Point mutations in an antibody Fv against a glutaredoxin domain-containing protein

The target was a glutaredoxin domain-containing protein from Bacillota.

Target sequence: MVTFYGSHICGGCREAKELFAQKGFSDFQFVEITESTDNLRAFLQLRDHREELRQAREAGMIGIPCFVREDGSITLEAADVLKEAGLGC

Starting Fv, numbered sequentially along each chain: VH: EVQLVESGGGLVQPGRSLRLSCTASGFKLSDYYMDWVRQAPGKGLEWVAEIESNYRKVHTEYAESVKGRFTISRDDSKSIVYLQMNSLRTEDTALYYCTRLGRSGFSGSQRLGMDVWGKGTTVTVSS VL: DIQMTQSPSSVSASVGDRVTITCRASQSIVSYLNWYQQKPGKAPKLLIYKAFFLQSGVPSRFSGSGSGTDFTLTISSLQPEDFASYFCQQTVFTPYTFGGGTKVEME

None of these binders was made or assayed, so all structures and binding effects are predictions.

The first candidate carried heavy F106V in CDR-H3, where Phe106 grazed target Met61. It ranked level with the starting design, which remained the incumbent. Valine made the same marginal contact, suggesting that the aromatic ring had contributed little in this pose.

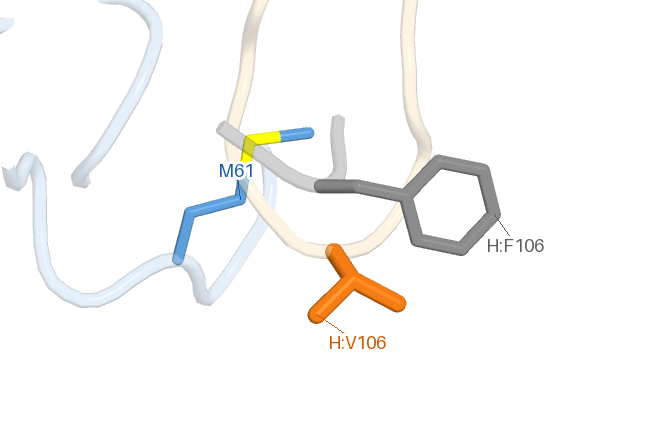
Heavy F106V beside target Met61, with the old side chain in gray, the new one in orange and target residues in blue. Only one of the repeated predictions is pictured each time, with dashes for its possible hydrogen bonds; the discussion ignores those that don't recur across predictions.

Heavy S109N, in the same loop, replaced a serine that hydrogen-bonded to target Glu77. Predicted binding was essentially unchanged. Asparagine lost the bond and brushed target Gly12, Pro65, Leu76 and Glu77, so diffuse contact may have offset the missing polar interaction.

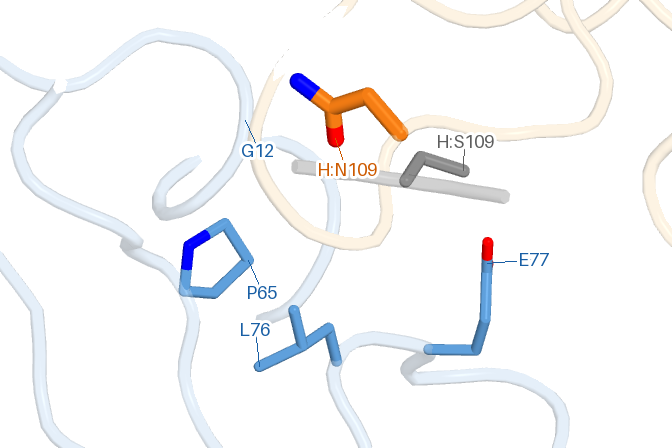
Heavy S109N with target Gly12, Pro65, Leu76 and Glu77.

Heavy S109Y exchanged that same partner of target Glu77 for a large aromatic residue. The ranking did not move appreciably. Tyrosine only skimmed Glu77, which implied that the serine's hydrogen bond was dispensable and that bulk alone added nothing.

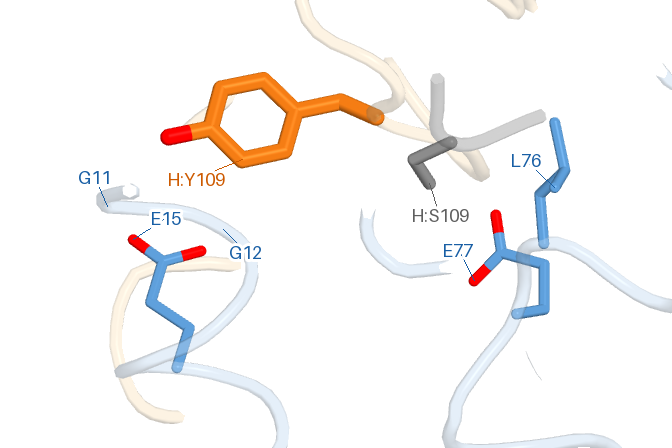
Heavy S109Y with target Gly11, Gly12, Glu15, Leu76 and Glu77.

In CDR-H2, heavy Y55F removed the hydroxyl from a tyrosine resting against target Glu51. This candidate was on a par with the incumbent. Phenylalanine kept the contact and also reached target Glu52, so neither the hydroxyl nor the wider contact appeared to matter much.

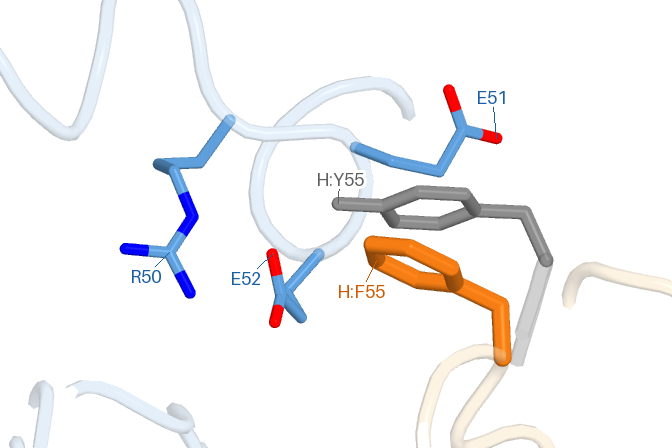
Heavy Y55F with target Arg50, Glu51 and Glu52.

Heavy Y55H put a smaller, more polar ring in place of the tyrosine beside target Glu51. Predicted binding held steady. Histidine still lay against Glu51, plausibly standing in for the original ring, while heavy Arg56 came near the similarly charged target Arg69 at no evident cost.

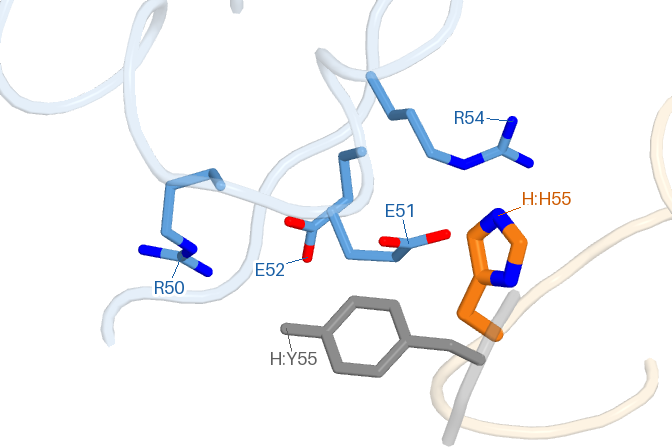
Heavy Y55H with target Arg50, Glu51, Glu52 and Arg54.

Heavy Y55R replaced the ring on target Glu51 with a flexible, positively charged side chain. The candidate ranked neither higher nor lower. Arginine formed no salt bridge with Glu51 and found no other lasting partner, which suggested that the original contact was worth little.

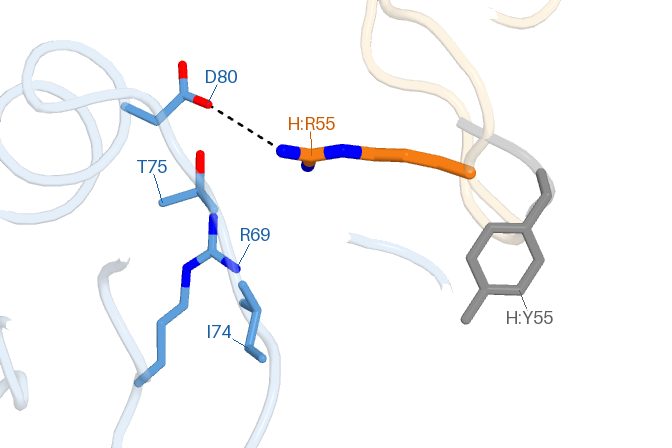
Heavy Y55R with target Arg69, Ile74, Thr75 and Asp80, the old binder superimposed on the new pose.

Heavy L112A shortened a CDR-H3 leucine that had no persistent contact with the target. Predicted binding was far stronger, and the candidate became the incumbent. Alanine did not engage the target either, but CDR-H1 gained interactions: heavy Lys28 formed a salt bridge with target Glu51, and heavy Tyr33 settled against target Asp80. Heavy Asp31 also approached target Glu51, a potentially repulsive pairing. The benefit was probably indirect, with the smaller side chain allowing the loops to seat differently.

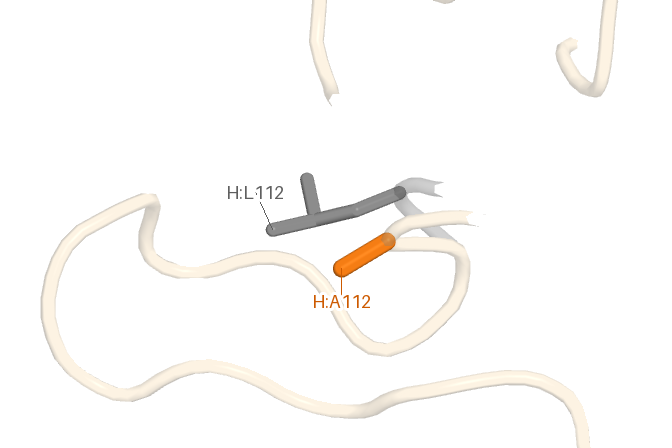
Heavy L112A, with no target residue near enough to be drawn.

With L112A carried forward, heavy S107F enlarged a CDR-H3 serine that lacked a regular target partner. It ranked lower than the incumbent. The new ring lay on target Gly12, but light Tyr32 lost its packing against target Leu19. Accommodating the ring may have disturbed a more useful hydrophobic contact.

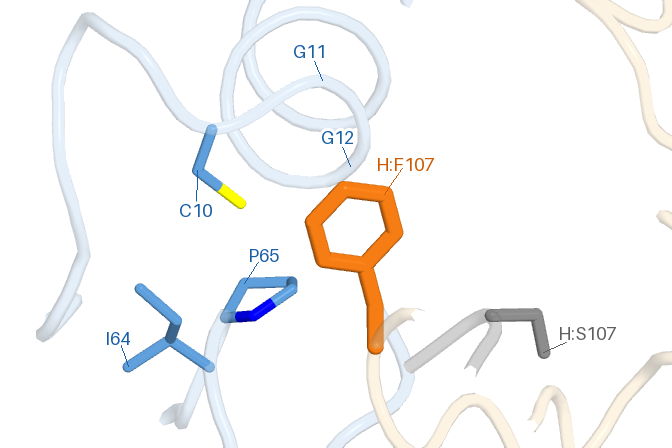
Heavy S107F with target Cys10, Gly11, Gly12, Ile64 and Pro65.

Light Y32M altered the CDR-L1 tyrosine that lay against target Leu19, Glu77 and Ala79 and hydrogen-bonded to Glu77. Weaker predicted binding followed. Methionine held none of these contacts, light Val30 left target Leu19, and the heavy Lys28 salt bridge and Tyr33 packing disappeared. A rigid ring with a hydroxyl probably suited this partly nonpolar, partly acidic patch better than a flexible thioether.

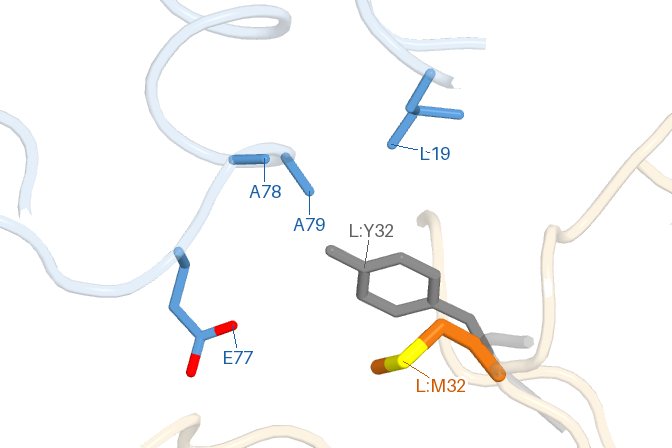
Light Y32M with target Leu19, Glu77, Ala78 and Ala79.

Heavy R111N removed a CDR-H3 arginine that formed a salt bridge with target Asp80, ran along Glu77 and Ala79, and sat near the positive Lys83. The candidate fell below the incumbent. Asparagine hydrogen-bonded to target Glu77, and heavy Asp31 gained a backbone hydrogen bond with target Gln55. However, the Asp80 bridge was gone, as were the heavy Lys28 bridge and packing by heavy Tyr33 and light Tyr32. A short neutral amide apparently could not replace arginine's reach and charge on this acidic surface.

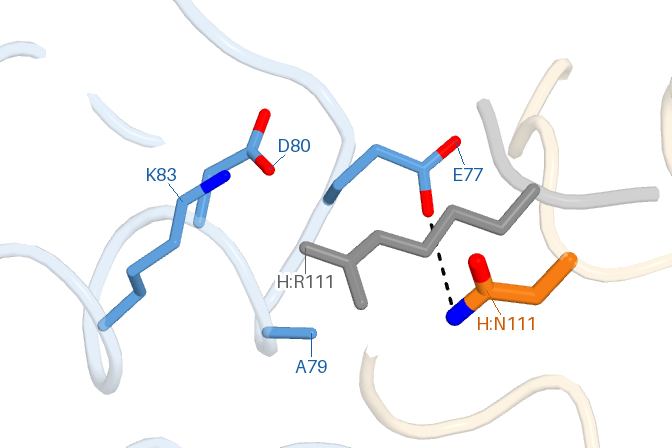
Heavy R111N with target Glu77, Ala79, Asp80 and Lys83.

In CDR-H1, heavy Y32Q replaced a tyrosine hydrogen-bonded to target Gln55. Binding was predicted to be weaker. Glutamine made only glancing contact with Gln55, perhaps because it was too short to reproduce the bond. Heavy Asp31 and Tyr55 bonded to that residue instead, while heavy Lys28 lost its salt bridge and heavy Tyr33 its hydrogen bond to target Asp80.

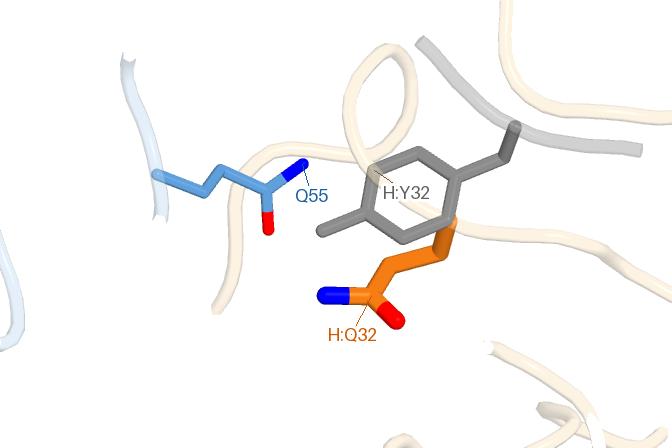
Heavy Y32Q with target Gln55.

Heavy R103L changed a CDR-H3 arginine that both leaned on target Gln55 and hydrogen-bonded to it. This mutation lowered the ranking. Leucine preserved the packing but could not supply the bond, and contacts were lost from heavy Tyr33 to target Asp80 and from light Tyr32 to target Leu19 and Glu77. The polar tip of the arginine seemed to help hold the wider interface in place.

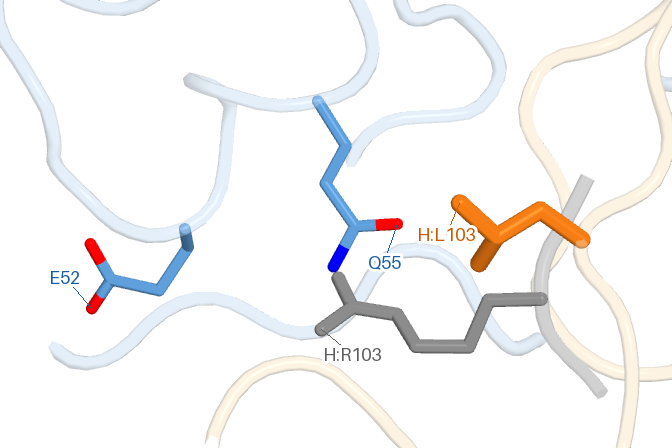
Heavy R103L with target Glu52 and Gln55.

Light S28H affected a CDR-L1 serine that hydrogen-bonded to target Gln22 through both backbone and side chain. The incumbent ranked higher and was kept. Histidine rested on Gln22 without either bond. Light Ile2 gained contact with target Cys89, but the heavy Lys28 bridge and Tyr33 packing were lost. The small serine probably allowed a bonding geometry that the ring did not.

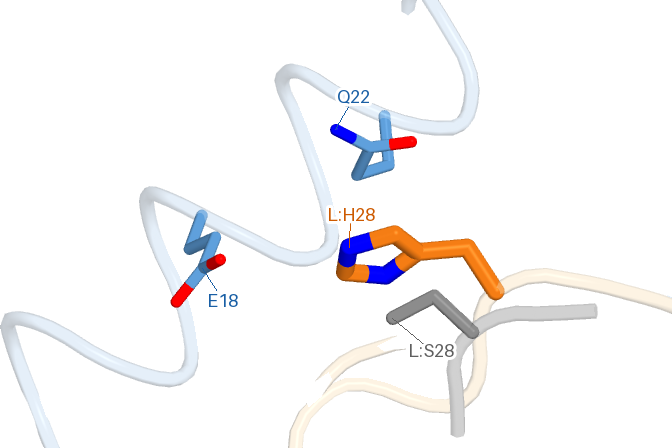
Light S28H with target Glu18 and Gln22.

Light V30L lengthened a CDR-L1 valine seated against the target helix at Glu15, Glu18 and Leu19. Predicted binding weakened. Leucine touched the same residues, and new contacts linked heavy His59 and Glu61 to target Lys83 and light Ser31 to target Glu15. However, light Ser28 lost a hydrogen bond to target Gln22, and light Tyr32 came away from target Leu19. The extra bulk may have displaced these neighbors.

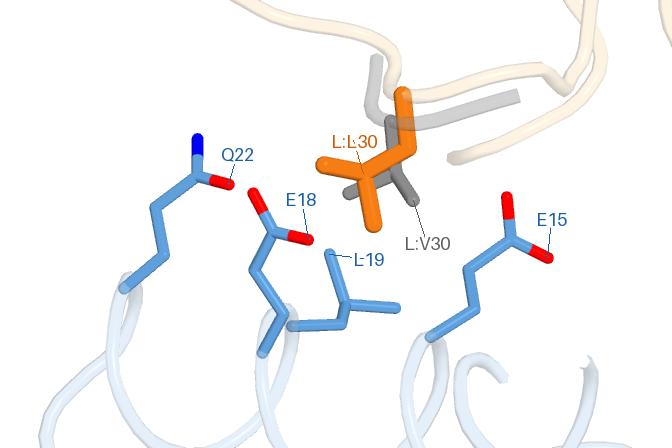
Light V30L with target Glu15, Glu18, Leu19 and Gln22.

Heavy Y55A truncated the CDR-H2 tyrosine, which in the incumbent no longer touched the target consistently. The candidate ranked higher and became the incumbent, now carrying heavy L112A+Y55A. Alanine was equally out of contact, so the contacts did not explain the gain. Shedding unused bulk would fit the neutral results for the larger phenylalanine, histidine and arginine, although those were tried without L112A.

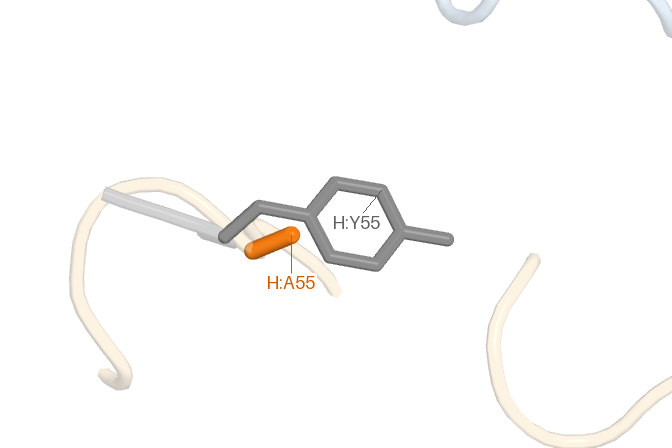
Heavy Y55A, with no target residue within drawing range.

On this background, heavy S109L replaced the CDR-H3 serine that still hydrogen-bonded to target Glu77. Predicted binding was stronger, and the mutation joined the incumbent. Leucine gave up the bond and nestled against target Gln55 and Met61. Nearby, heavy Phe106 met target Gly11, and heavy Ser107 formed a main-chain hydrogen bond with the backbone of target Ile62. Heavy Asp31 gained a backbone bond with target Gln55 and moved clear of Glu51, whereas heavy Tyr33 released target Asp80. A branched nonpolar side chain beside the methionine probably helped reseat the loop. Asparagine and tyrosine had not made this contact, though both were tried on the starting design.

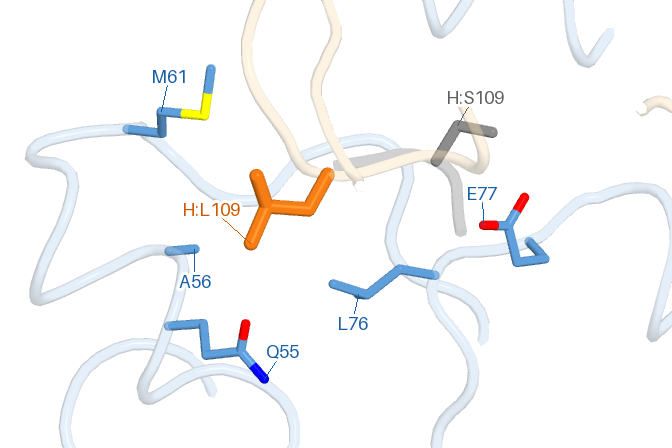
Heavy S109L with target Gln55, Ala56, Met61, Leu76 and Glu77.

Heavy E52R reversed the charge of a CDR-H2 glutamate lying near the likewise negative target Asp80. It ranked below the incumbent. Arginine did form a salt bridge with Asp80, and heavy Tyr33 and Arg103 engaged target Glu77. Yet heavy Phe106, Ser107 and Gln110 lost their packing against target Gly11, Ile62 and Pro65, respectively, and heavy Asp31 neared the acidic target Glu58. The poorer fit of CDR-H3 seemed to outweigh the new charge pairs.

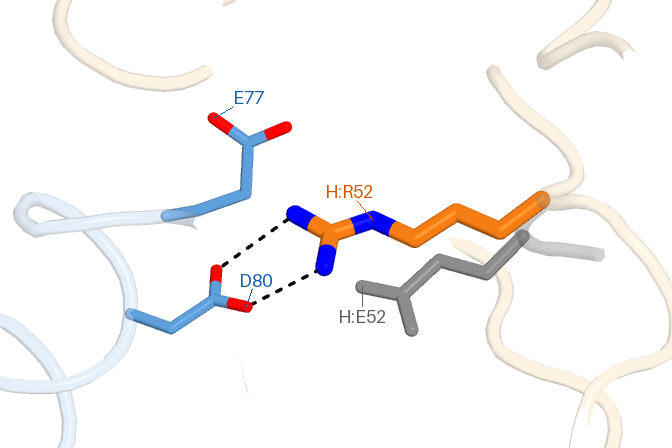
Heavy E52R with target Glu77 and Asp80.

Heavy G105F added a ring at a CDR-H3 glycine that lightly touched target Met61. The result was weaker predicted binding. Phenylalanine lay against target Ala59 and Met61, and salt bridges appeared from heavy Glu52 to target Lys83 and from heavy Arg56 to target Asp71. The contacts that heavy Asp31, Phe106 and Ser107 had gained with S109L were lost. Glycine's small size or backbone freedom may have been needed for that loop arrangement.

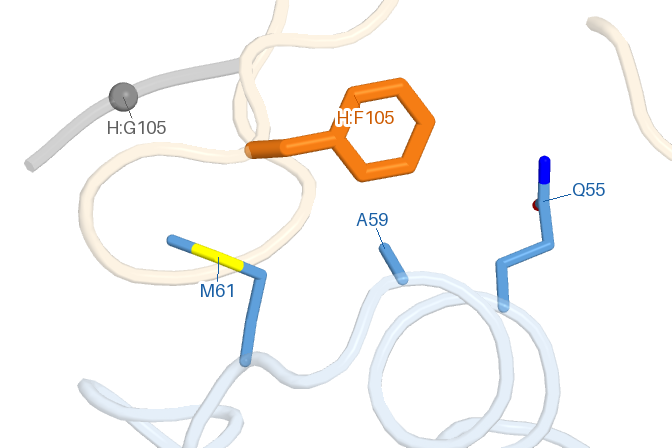
Heavy G105F with target Gln55, Ala59 and Met61, the old binder superimposed on the new pose.

The best design overall carried heavy Y55A+S109L+L112A and an unchanged light chain. It ranked far higher than the start, and its interface was modelled with confidence.

Final Fv: VH: EVQLVESGGGLVQPGRSLRLSCTASGFKLSDYYMDWVRQAPGKGLEWVAEIESNARKVHTEYAESVKGRFTISRDDSKSIVYLQMNSLRTEDTALYYCTRLGRSGFSGLQRAGMDVWGKGTTVTVSS VL: DIQMTQSPSSVSASVGDRVTITCRASQSIVSYLNWYQQKPGKAPKLLIYKAFFLQSGVPSRFSGSGSGTDFTLTISSLQPEDFASYFCQQTVFTPYTFGGGTKVEME

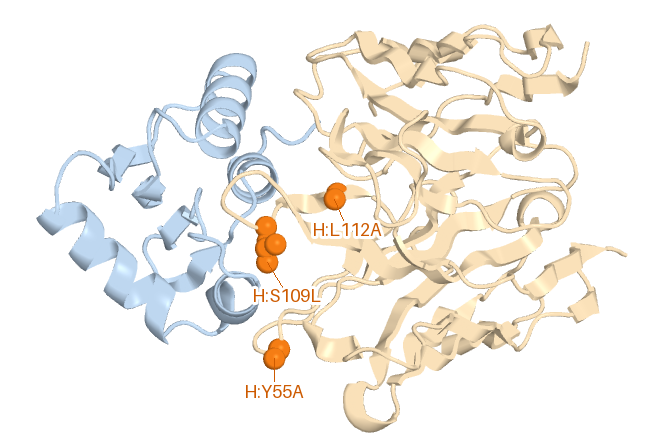
The final complex, with the target in pale blue, the binder in pale orange and the mutated side chains as orange spheres.

The predictions favored a CDR-H3 lying closely along the target loop from Met61 to Pro65. Heavy Ser107 and Gly108 paired with its backbone, flanked by nonpolar Leu109 on target Met61 and by Gln110 on target Pro65. Small residues were preferred at heavy positions 105 and 107, and also at 55 and 112, where alanine helped without direct contact. Charged partners surrounded this region: heavy Arg111 for target Asp80, heavy Asp31 for target Arg54 and heavy Glu61 for target Lys83, although only the first was varied.

On the light chain, the predictions favored a small hydrogen-bonding Ser28 and a compact Val30 against the target helix from Glu15 to Lys23. Light Lys50 paired with target Glu15, and light Val92 and Phe93 supplied nonpolar packing around target Leu19, Ala79 and Leu82, but these were never mutated. Tyrosine at position 32 of each chain and arginine at heavy 103 were also preferred, apparently for their hydrogen bonds, although they were not among the final design's main contacts. The changes to avoid were those that removed such polar contacts, crowded CDR-L1, or gained a salt bridge or aromatic contact at the expense of the fit of CDR-H3.